The target is a bacterial Sm domain-containing protein.

Target sequence: MLKKQTLFDDFLRGLLEENADVSIFLINGVRLQGWLDAFDDQVIILKGDLMQLVFRHAVSTVVPNKNVAIPELSKGARV

Starting antibody Fv, numbered sequentially along each chain: VH: EVKLVESGGGLVKPGGSLKLSCAASGFSLSKFIMSWVRQTADKRLEWVASIDVMNDILYSGSVKGRFTISRDIARNILYLQMSSLRSEDTAMYYCARFRFLILAIDHWGQGTLVTVSS VL: DVVVTQTPLSLPVSLGDQASISCRSSEVLVNEYGNTYLEWYLQKPGQSPKLLIYKVSNRYPGVPDRFSGSGSGTDFTLKISRVEAEDLGVYYCFDVHDDNLKFGGGTKLEIK

Modelled complex:
């Protein structure tokens, strides 16, 4: 839980806490837009005009509209 | 404004049960790590339990098997079900919001007092 | 398990004095990414604790710059450069290391 899991989980936790607007690009090239409502080890719930269940294995890139400072991104320093 | 209001404390005999509630407002508790922290009469603080955004749960060794943390996301309420209570469980119980981005507790409730006494 | 020890238990001061509070861990608190998550909280009389410092040395927004945190490994320090009346209360260090969450025993800052 408080022990860091993966960079992906940590990135998602940060976006969730910040209630950040994000674009999720799927491996097939489809772009989804919204903010994170929840996630677990298999899915992301993306909310916007619609609520969408997104399978994590289908995600290519997650692009927030602002930078999120993830605690474990840099060893001893942030760049 | 972030607000955490605990309730459900009281006097209970050893071996008894209580269920604590924490009503959260100003944020969705489903988006944060939520915790219970208790303070004994000697002012010592002890972390009790946490639940994260993925429903992973962690208990301190002193309460594991006796306490259950849970949440009602729709009502924005955090719970602590306490069972098999002992005199050493006597404390002020705080609801706490844990910020993942800084790994610290940024908001505490006012607390609810639990007294376990014969 | 990790044991976190705070000294002193009581710290009498005059207003305007510098104060220094120590927190010592039984284990090195650096995680696998090279980070240390040690915090400082202040509990004023009749209030809940409030966050002052996170990740050893970072002041939480709204915390006066007379508060500073430092340290590494097993030894950590909170300093108050000029104590004001609003700074009185009990100070706690808190260690978040893996899934071990431990508070120090507390240090009461009080007027002598």
């Amino acid at each position: 839980m408080l022990k860091k899991q993966t960079l992906f989980d940590d990135f998602l936790r940060g976006l969730l806490e910040e209630n950040a607007d994000v674009s999720i690009f799927l491996i097939n090239g489809v772009r989804l837009q919204g903010w994170l409502d929840a996630f677990d080890d298999q899915v992301i719930i993306l909310k916007g005009d619609l609520m969408q269940l997104v399978f994590r294995h289908a995600v290519s890139t997650v692009v927030p509209n602002k930078n999120v400072a993830i605690p474990e991104l840099s060893k001893g320093a942030r760049v | 404004e972030v607000k955490l209001v605990e309730s459900g404390g009281g006097l209970v005999k050893p071996g008894g049960s209580l269920k604590l509630s924490c009503a959260a407002s100003g944020f969705s508790l489903s988006k944060f790590i939520m915790s219970w922290v208790r303070q004994t009469a000697d002012k010592r603080l002890e972390w009790v339990a946490s639940i994260d955004v993925m429903n992973d749960i962690l208990y301190s060794g002193s309460v594991k098997g006796r306490f259950t943390i849970s949440r009602d996301i729709a009502r924005n309420i955090l719970y602590l079900q306490m069972s098999s209570l002992r005199s050493e469980d006597t404390a002020m119980y705080y609801c706490a919001r844990f910020r993942f981005l800084i790994l610290a507790i940024d908001h505490w409730g006012q607390g609810t007092l639990v007294t376990v006494s014969s | 398990d990790v044991v976190v020890t705070q000294t002193p238990l009581s710290l009498p001061v005059s207003l305007g004095d510098q104060a220094s509070i120590s927190c010592r861990s039984s284990e090195v608190l650096v995680n696998e990414y090279g980070n240390t998550y040690l915090e400082w909280y202040l509990q004023k009389p009749g209030q809940s604790p409030k966050l002052l410092i996170y990740k050893v040395s970072n002041r939480y927004p709204g915390v006066p710059d007379r508060f500073s945190g430092s340290g590494s490994g097993t030894d950590f320090t909170l300093k108050i450069s000029r104590v004001e009346a609003e700074d009185l209360g009990v100070y706690y260090c808190f260690d978040v290391h893996d899934d071990n969450l431990k508070f120090g025993g507390g240090t009461k800052l009080e007027i002598k």

All structures and outcomes here are computed predictions about the interface, not measurements.

What does VH Phe100Pro do? This CDR-H3 phenylalanine rests against target Asp10, Arg13 and Pro71, and its backbone hydrogen-bonds to Glu17.

Result: The predicted effect is strongly negative, and the starting design stays. No reliable complex emerges, probably because proline removes both the aromatic ring and the backbone NH.

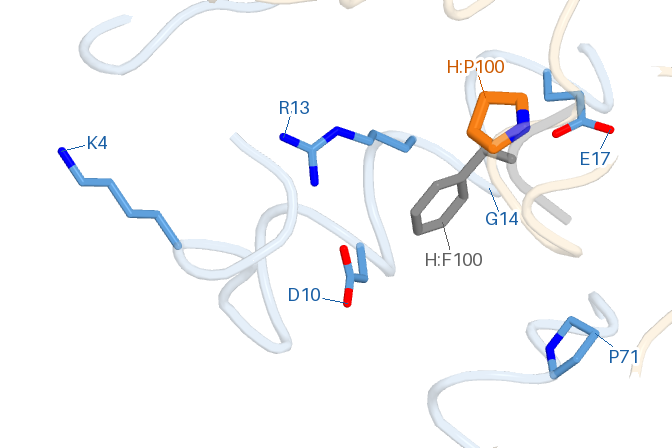
VH Phe100Pro near target Asp10, Arg13, Glu17 and Pro71, with the old side chain gray, the new one orange and target residues blue. These views use one predicted model apiece and draw its polar contacts as dashes; the text follows the consensus of the predictions, so the two can differ.

How does neighboring VH Leu101Lys fare? The leucine touches target Gly14, Glu17 and Glu18, with a backbone hydrogen bond to Glu17.

Result: Predicted binding is about the same, so the mutation is dropped. Lysine loses the packing but keeps the backbone bond, which may matter more here.

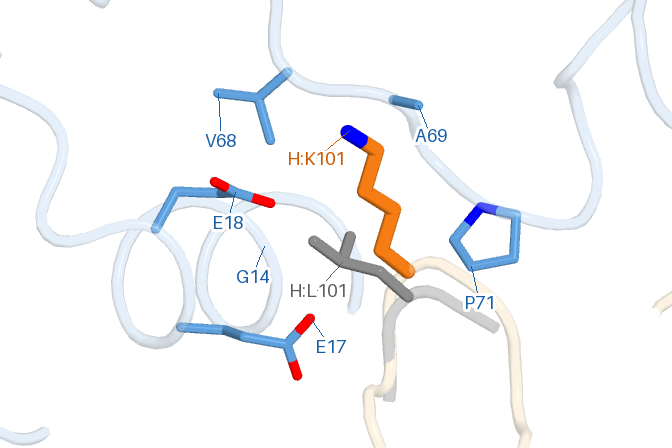
VH Leu101Lys near target Gly14, Glu17 and Glu18.

What about VH Lys31Met? This CDR-H1 lysine lies against target Leu16 and hydrogen-bonds to Asn19 and the Leu36 backbone.

Result: The variant is far less likely to bind, by the model, and is discarded. Its placement is uncertain. Methionine has a similar reach but lacks the amino group that apparently anchors this spot.

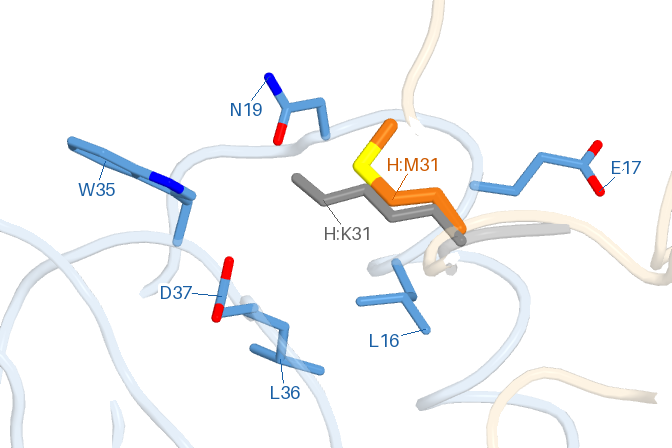
VH Lys31Met laid onto the earlier pose, near target Leu16, Asn19 and Leu36.

What follows from VL Asp98Gln, in CDR-L3, where the aspartate touches target Lys3?

Result: The modelled interface improves, making this the running best. The binder shifts, and the glutamine only grazes target Arg78. VH Leu101 gains target Val68 and VH Leu103 gains Pro71, while some contacts with Met1 and Glu72 disappear. The benefit may come from the repositioning rather than from glutamine's own contacts.

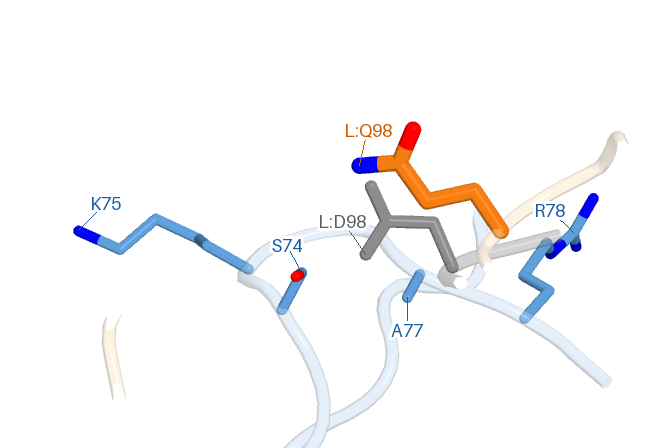
VL Asp98Gln near target Ala77 and Arg78, with the old binder laid onto the new pose.

What does VL Leu101Phe do at a CDR-L3 position with no lasting target contact?

Result: It is predicted to bind better and joins the running best. The larger ring reaches target Leu2, plausibly burying hydrophobic surface. VH Ser50 and Asp52 regain target Met1, and VH Val53 meets Arg13.

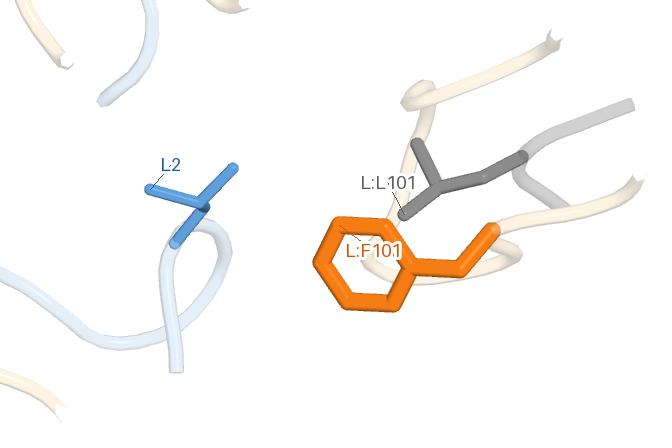
VL Leu101Phe near target Leu2.

How do VH Leu103Tyr, VL Asn58Asp and VL Asp99Glu act together? VH Leu103, in CDR-H3, touches target Leu2, Pro71 and Leu73. VL Asn58, in CDR-L2, has no steady partner. VL Asp99 rests on target Met1 and Leu2 and hydrogen-bonds to the backbone from Met1 to Lys3.

Result: The modelled interface deteriorates, and none is kept. The tyrosine retains target Pro71 and bonds to Glu72, VL Asp58 stays unengaged, and the glutamate only brushes Leu2. A looser hold on the target's N-terminus may be responsible, but this step cannot separate the mutations.

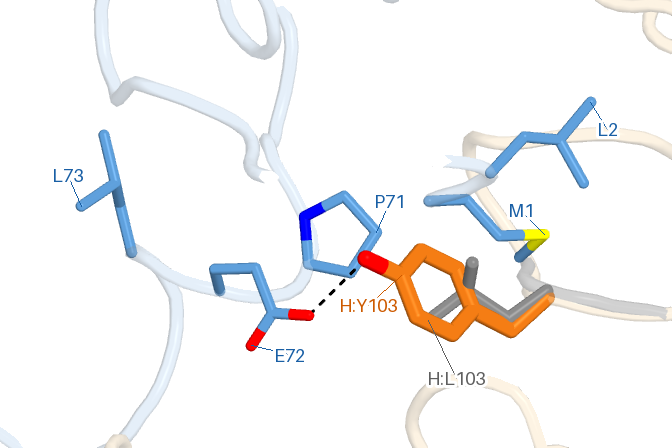
VH Leu103Tyr near target Leu2, Pro71, Glu72 and Leu73.

What does VH Leu103Tyr do alone, replacing the leucine beside target Leu2, Pro71 and Leu73?

Result: The predicted effect is negative, so leucine stays. Tyrosine keeps target Pro71 and hydrogen-bonds to Gln5 but loses both leucines. In this arrangement, the hydrophobic patch seems to suit the smaller, nonpolar residue.

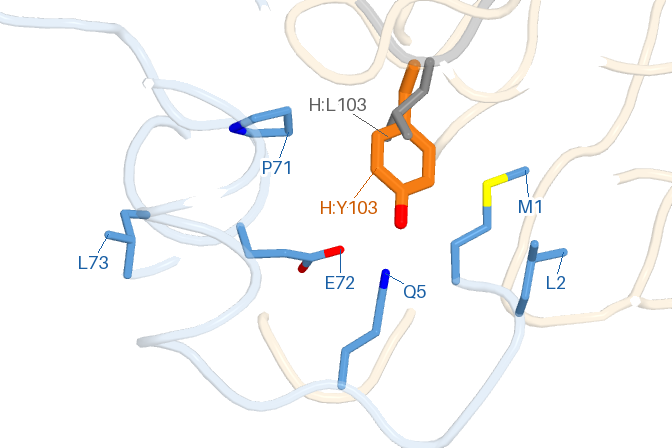
VH Leu103Tyr near target Leu2, Gln5, Pro71 and Leu73.

And VL Asp99Glu alone, where aspartate bonds to the backbone of the target's N-terminus?

Result: This variant is predicted to bind worse and is set aside. Glutamate makes no lasting contact. Its extra methylene probably carries the carboxylate out of position for those bonds.

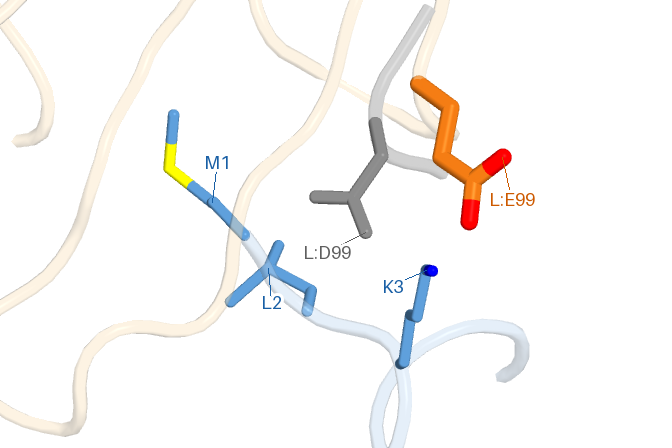
VL Asp99Glu near target Met1, Leu2 and Lys3.

What comes of combining VH Phe32Met, Leu58Thr and Arg99Lys? Phe32 in CDR-H1 touches target Glu17, Leu58 in CDR-H2 touches Met1, and Arg99 in CDR-H3 forms salt bridges with Glu17 and Glu18.

Result: The prediction hardly moves, and the running best stands. Methionine keeps target Glu17, while threonine and lysine only skim the old partners. New contacts, from VH Ile33 to target Arg13 and VH Asp56 to Gln5, may compensate.

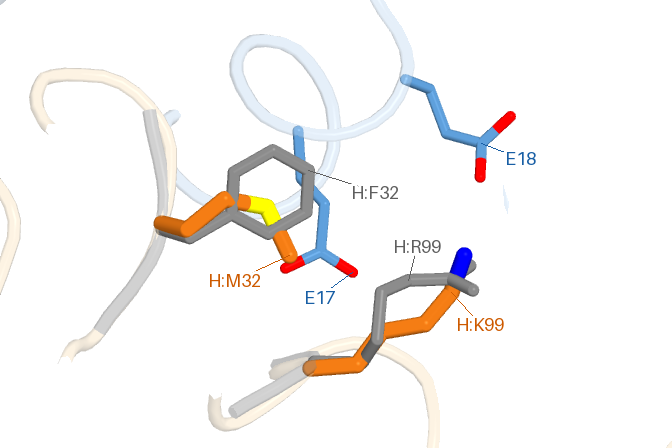
VH Arg99Lys and Phe32Met near target Glu17 and Glu18.

How does VH Phe98Trp fare, in place of a CDR-H3 ring that rests on target Leu2?

Result: Binding becomes less likely, by the model, and the mutation is dropped. Tryptophan leaves target Leu2 and only grazes Glu17. Hydrogen bonds from VH Leu101 to target Glu17 and VL Tyr37 to Glu72 vanish, suggesting that its bulk disturbs nearby loops.

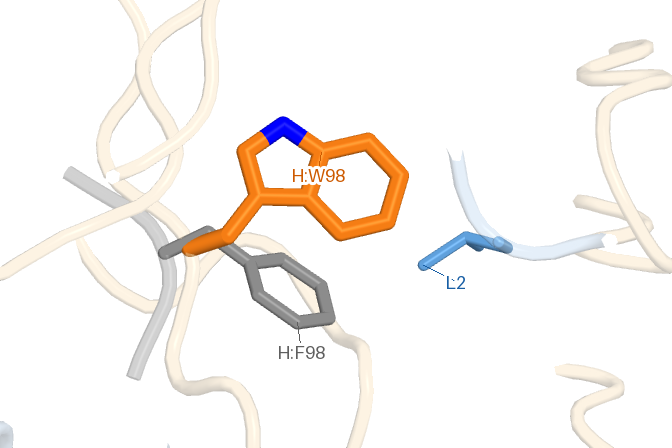
VH Phe98Trp near target Leu2.

What happens when VH Phe98Lys accompanies VH Leu103Tyr and VL Asp99Glu? All three original residues touch target Leu2, among the contacts already described.

Result: The predicted effect is positive, and all three enter the running best. The target's C-terminal tail largely takes the place of its N-terminus. Lysine and tyrosine both contact target Val79 and hydrogen-bond to its backbone, tyrosine also touches Leu73, and glutamate bonds to the Ala77 backbone. VH Ile33 and Ser50 meet the tail too.

Val79 ends the modelled chain, so its terminal carboxylate could attract the lysine. Lysine is not tested alone, however, and the credit belongs to the combination. Two mutations that are unfavorable singly apparently fit this new arrangement.

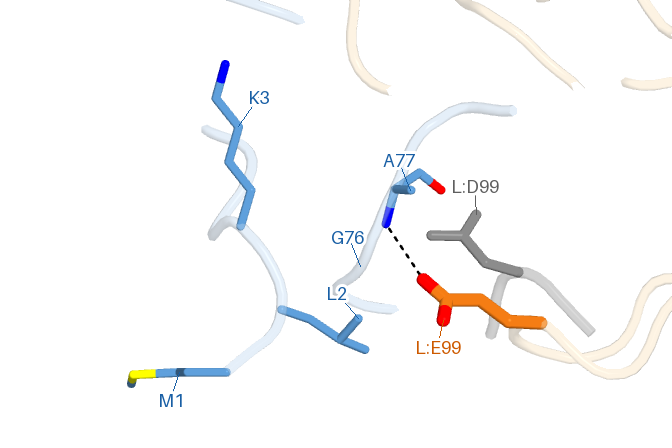
VL Asp99Glu near target Met1, Leu2, Lys3, Gly76 and Ala77.

What is the effect of VH Ile33Val, shortening a CDR-H1 side chain that touches target Arg78 and Val79?

Result: The modelled interface deteriorates sharply, so isoleucine stays. Valine holds neither residue, and VH Met54 loses target Arg13. The tail seems to need isoleucine's full reach.

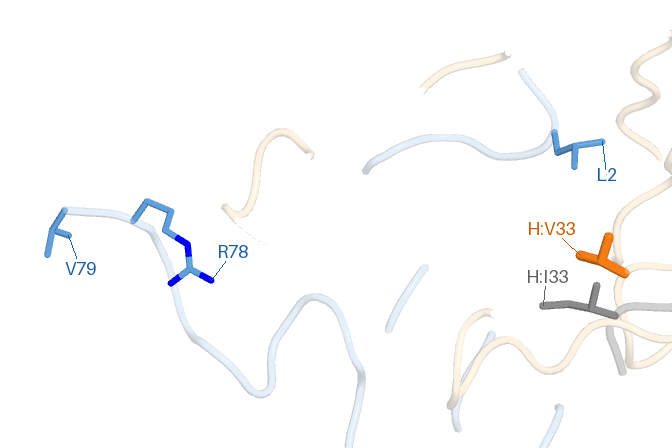
VH Ile33Val near target Arg78 and Val79.

How do VH Ile51Val, VH Leu58Ile and VL Asn31Thr combine? In CDR-H2, Ile51 grazes target Val79 and Leu58 rests on it. In CDR-L1, Asn31 hydrogen-bonds to the target Glu72 backbone.

Result: The trio is predicted to bind worse and is not kept. Valine still grazes target Val79, isoleucine adds Ala77, and threonine only brushes Glu72 and Ser74. The lost hydrogen bond is a plausible cause, though it is not isolated.

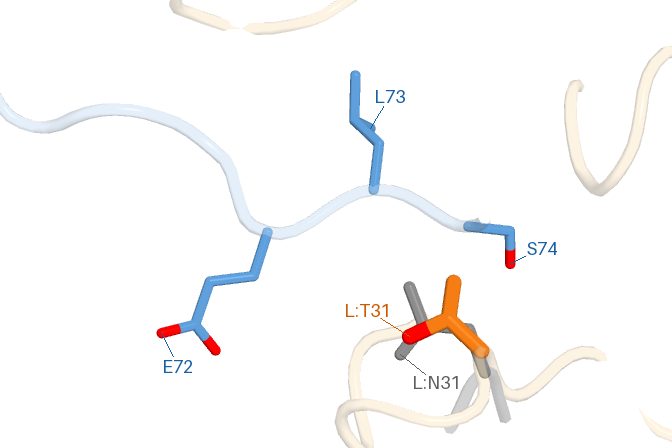
VL Asn31Thr near target Glu72, Leu73 and Ser74.

What does VH Ser50Arg do, where a small CDR-H2 serine sits against target Val79?

Result: The predicted effect is strongly negative, and serine remains. Arginine finds no steady partner, VH Ile33 loses target Arg78, and VH Lys31 loses its Leu36 bond. There is probably too little room for so long a side chain.

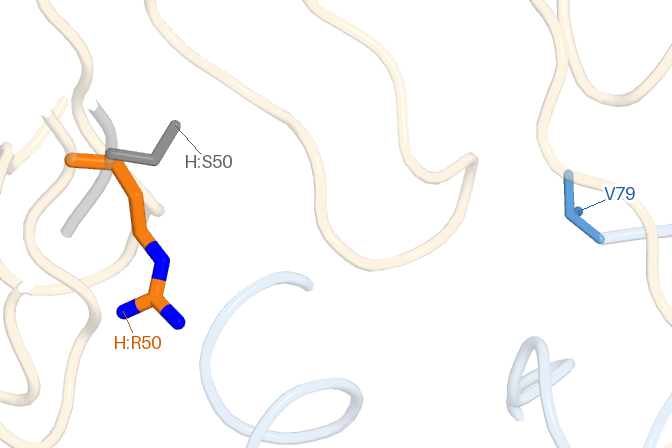
VH Ser50Arg near target Val79.

What about VH Ser28Thr, VH Leu101Thr and VL Glu99Asp together? VH Ser28, in CDR-H1, has no lasting contact. VH Leu101 touches target Gly14, Glu17, Glu18 and Val68, and VL Glu99 bonds to the Ala77 backbone.

Result: The modelled interface is about as good as before, and none carries forward. VH Thr28 stays unengaged, and the aspartate only skims target Gly76 and Ala77. VH Thr101 keeps the backbone bond to target Glu17, adds hydrogen bonds to Glu17 and Glu18, and touches Ala69, perhaps offsetting the losses.

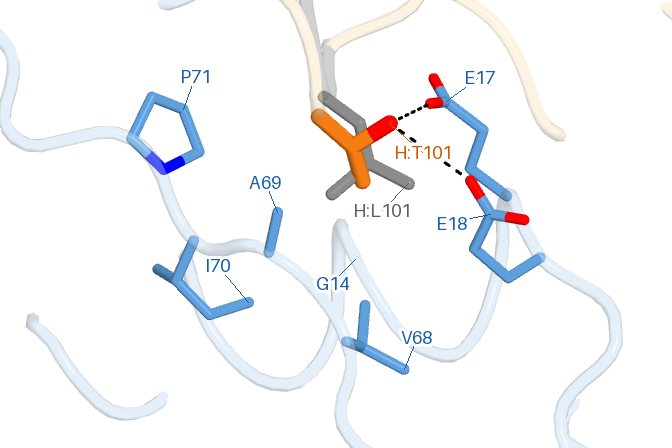
VH Leu101Thr near target Glu17, Glu18 and Ala69.

What follows from VH Lys98Met, VH Arg99Asn and VL Asn35His? The lysine bonds to target Val79, the arginine pairs with Glu17 and Glu18, and the CDR-L1 asparagine bonds to the Glu72 backbone.

Result: By the model, binding is far less likely, and the set is discarded. No dependable pose appears. Removing two positive charges from an acidic target's contact zone may explain this, but no single mutation can be blamed.

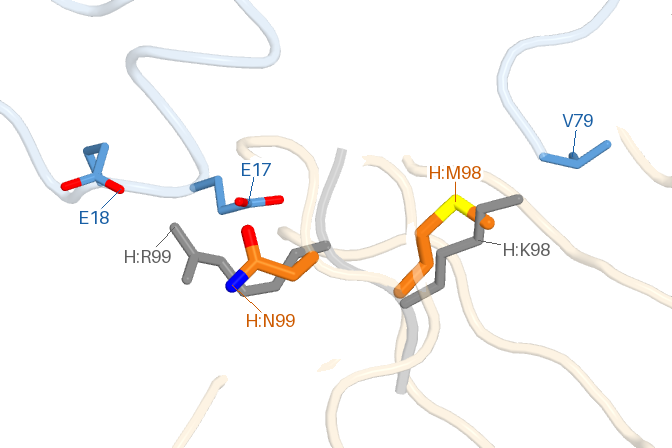
VH Arg99Asn and Lys98Met laid onto the earlier pose, near target Glu17, Glu18 and Val79.

The best design overall carries VH Phe98Lys and Leu103Tyr with VL Asp98Gln, Asp99Glu and Leu101Phe. It has a confidently modelled interface and is predicted to bind far better than the start.

Final design: VH: EVKLVESGGGLVKPGGSLKLSCAASGFSLSKFIMSWVRQTADKRLEWVASIDVMNDILYSGSVKGRFTISRDIARNILYLQMSSLRSEDTAMYYCARKRFLIYAIDHWGQGTLVTVSS VL: DVVVTQTPLSLPVSLGDQASISCRSSEVLVNEYGNTYLEWYLQKPGQSPKLLIYKVSNRYPGVPDRFSGSGSGTDFTLKISRVEAEDLGVYYCFDVHQENFKFGGGTKLEIK

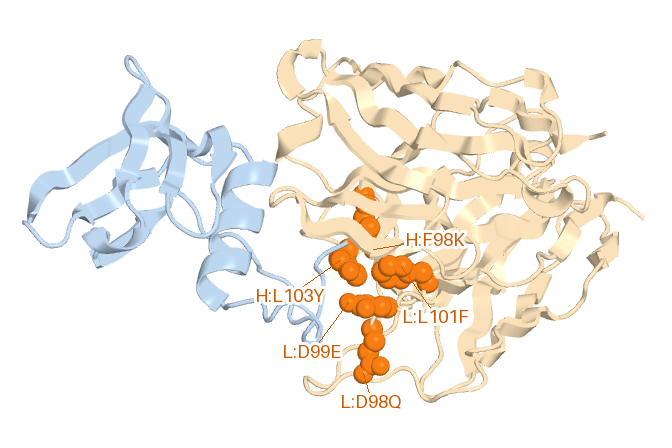
The final complex, with the target pale blue, the binder pale orange and side chains that differ from the start as orange spheres.

The predictions favor a binder that holds both the target's helix around Arg13 to Glu18 and its C-terminal tail. Along the helix, they favor aromatic VH Phe100, a hydrogen-bonding VH Lys31 beside target Asn19, and the backbone bond from VH 101 to Glu17, where the side chain can vary. VH Arg99 complements the glutamates, though lysine is tolerated in combination.

At the tail, they favor VH Lys98, VH Tyr103 and VL Glu99 as a set of backbone-binding side chains. Hydrophobic VH Ile33 and VL Phe101 and small VH Ser50 surround target Val79, while the CDR-L1 asparagines hold the Glu72 backbone. This arrangement could differ if the natural protein continues past Val79.

The predictions argue against proline at VH 100, methionine at VH 31, a shorter side chain at VH 33, arginine at VH 50 and tryptophan at VH 98, and against removing several polar anchors at once.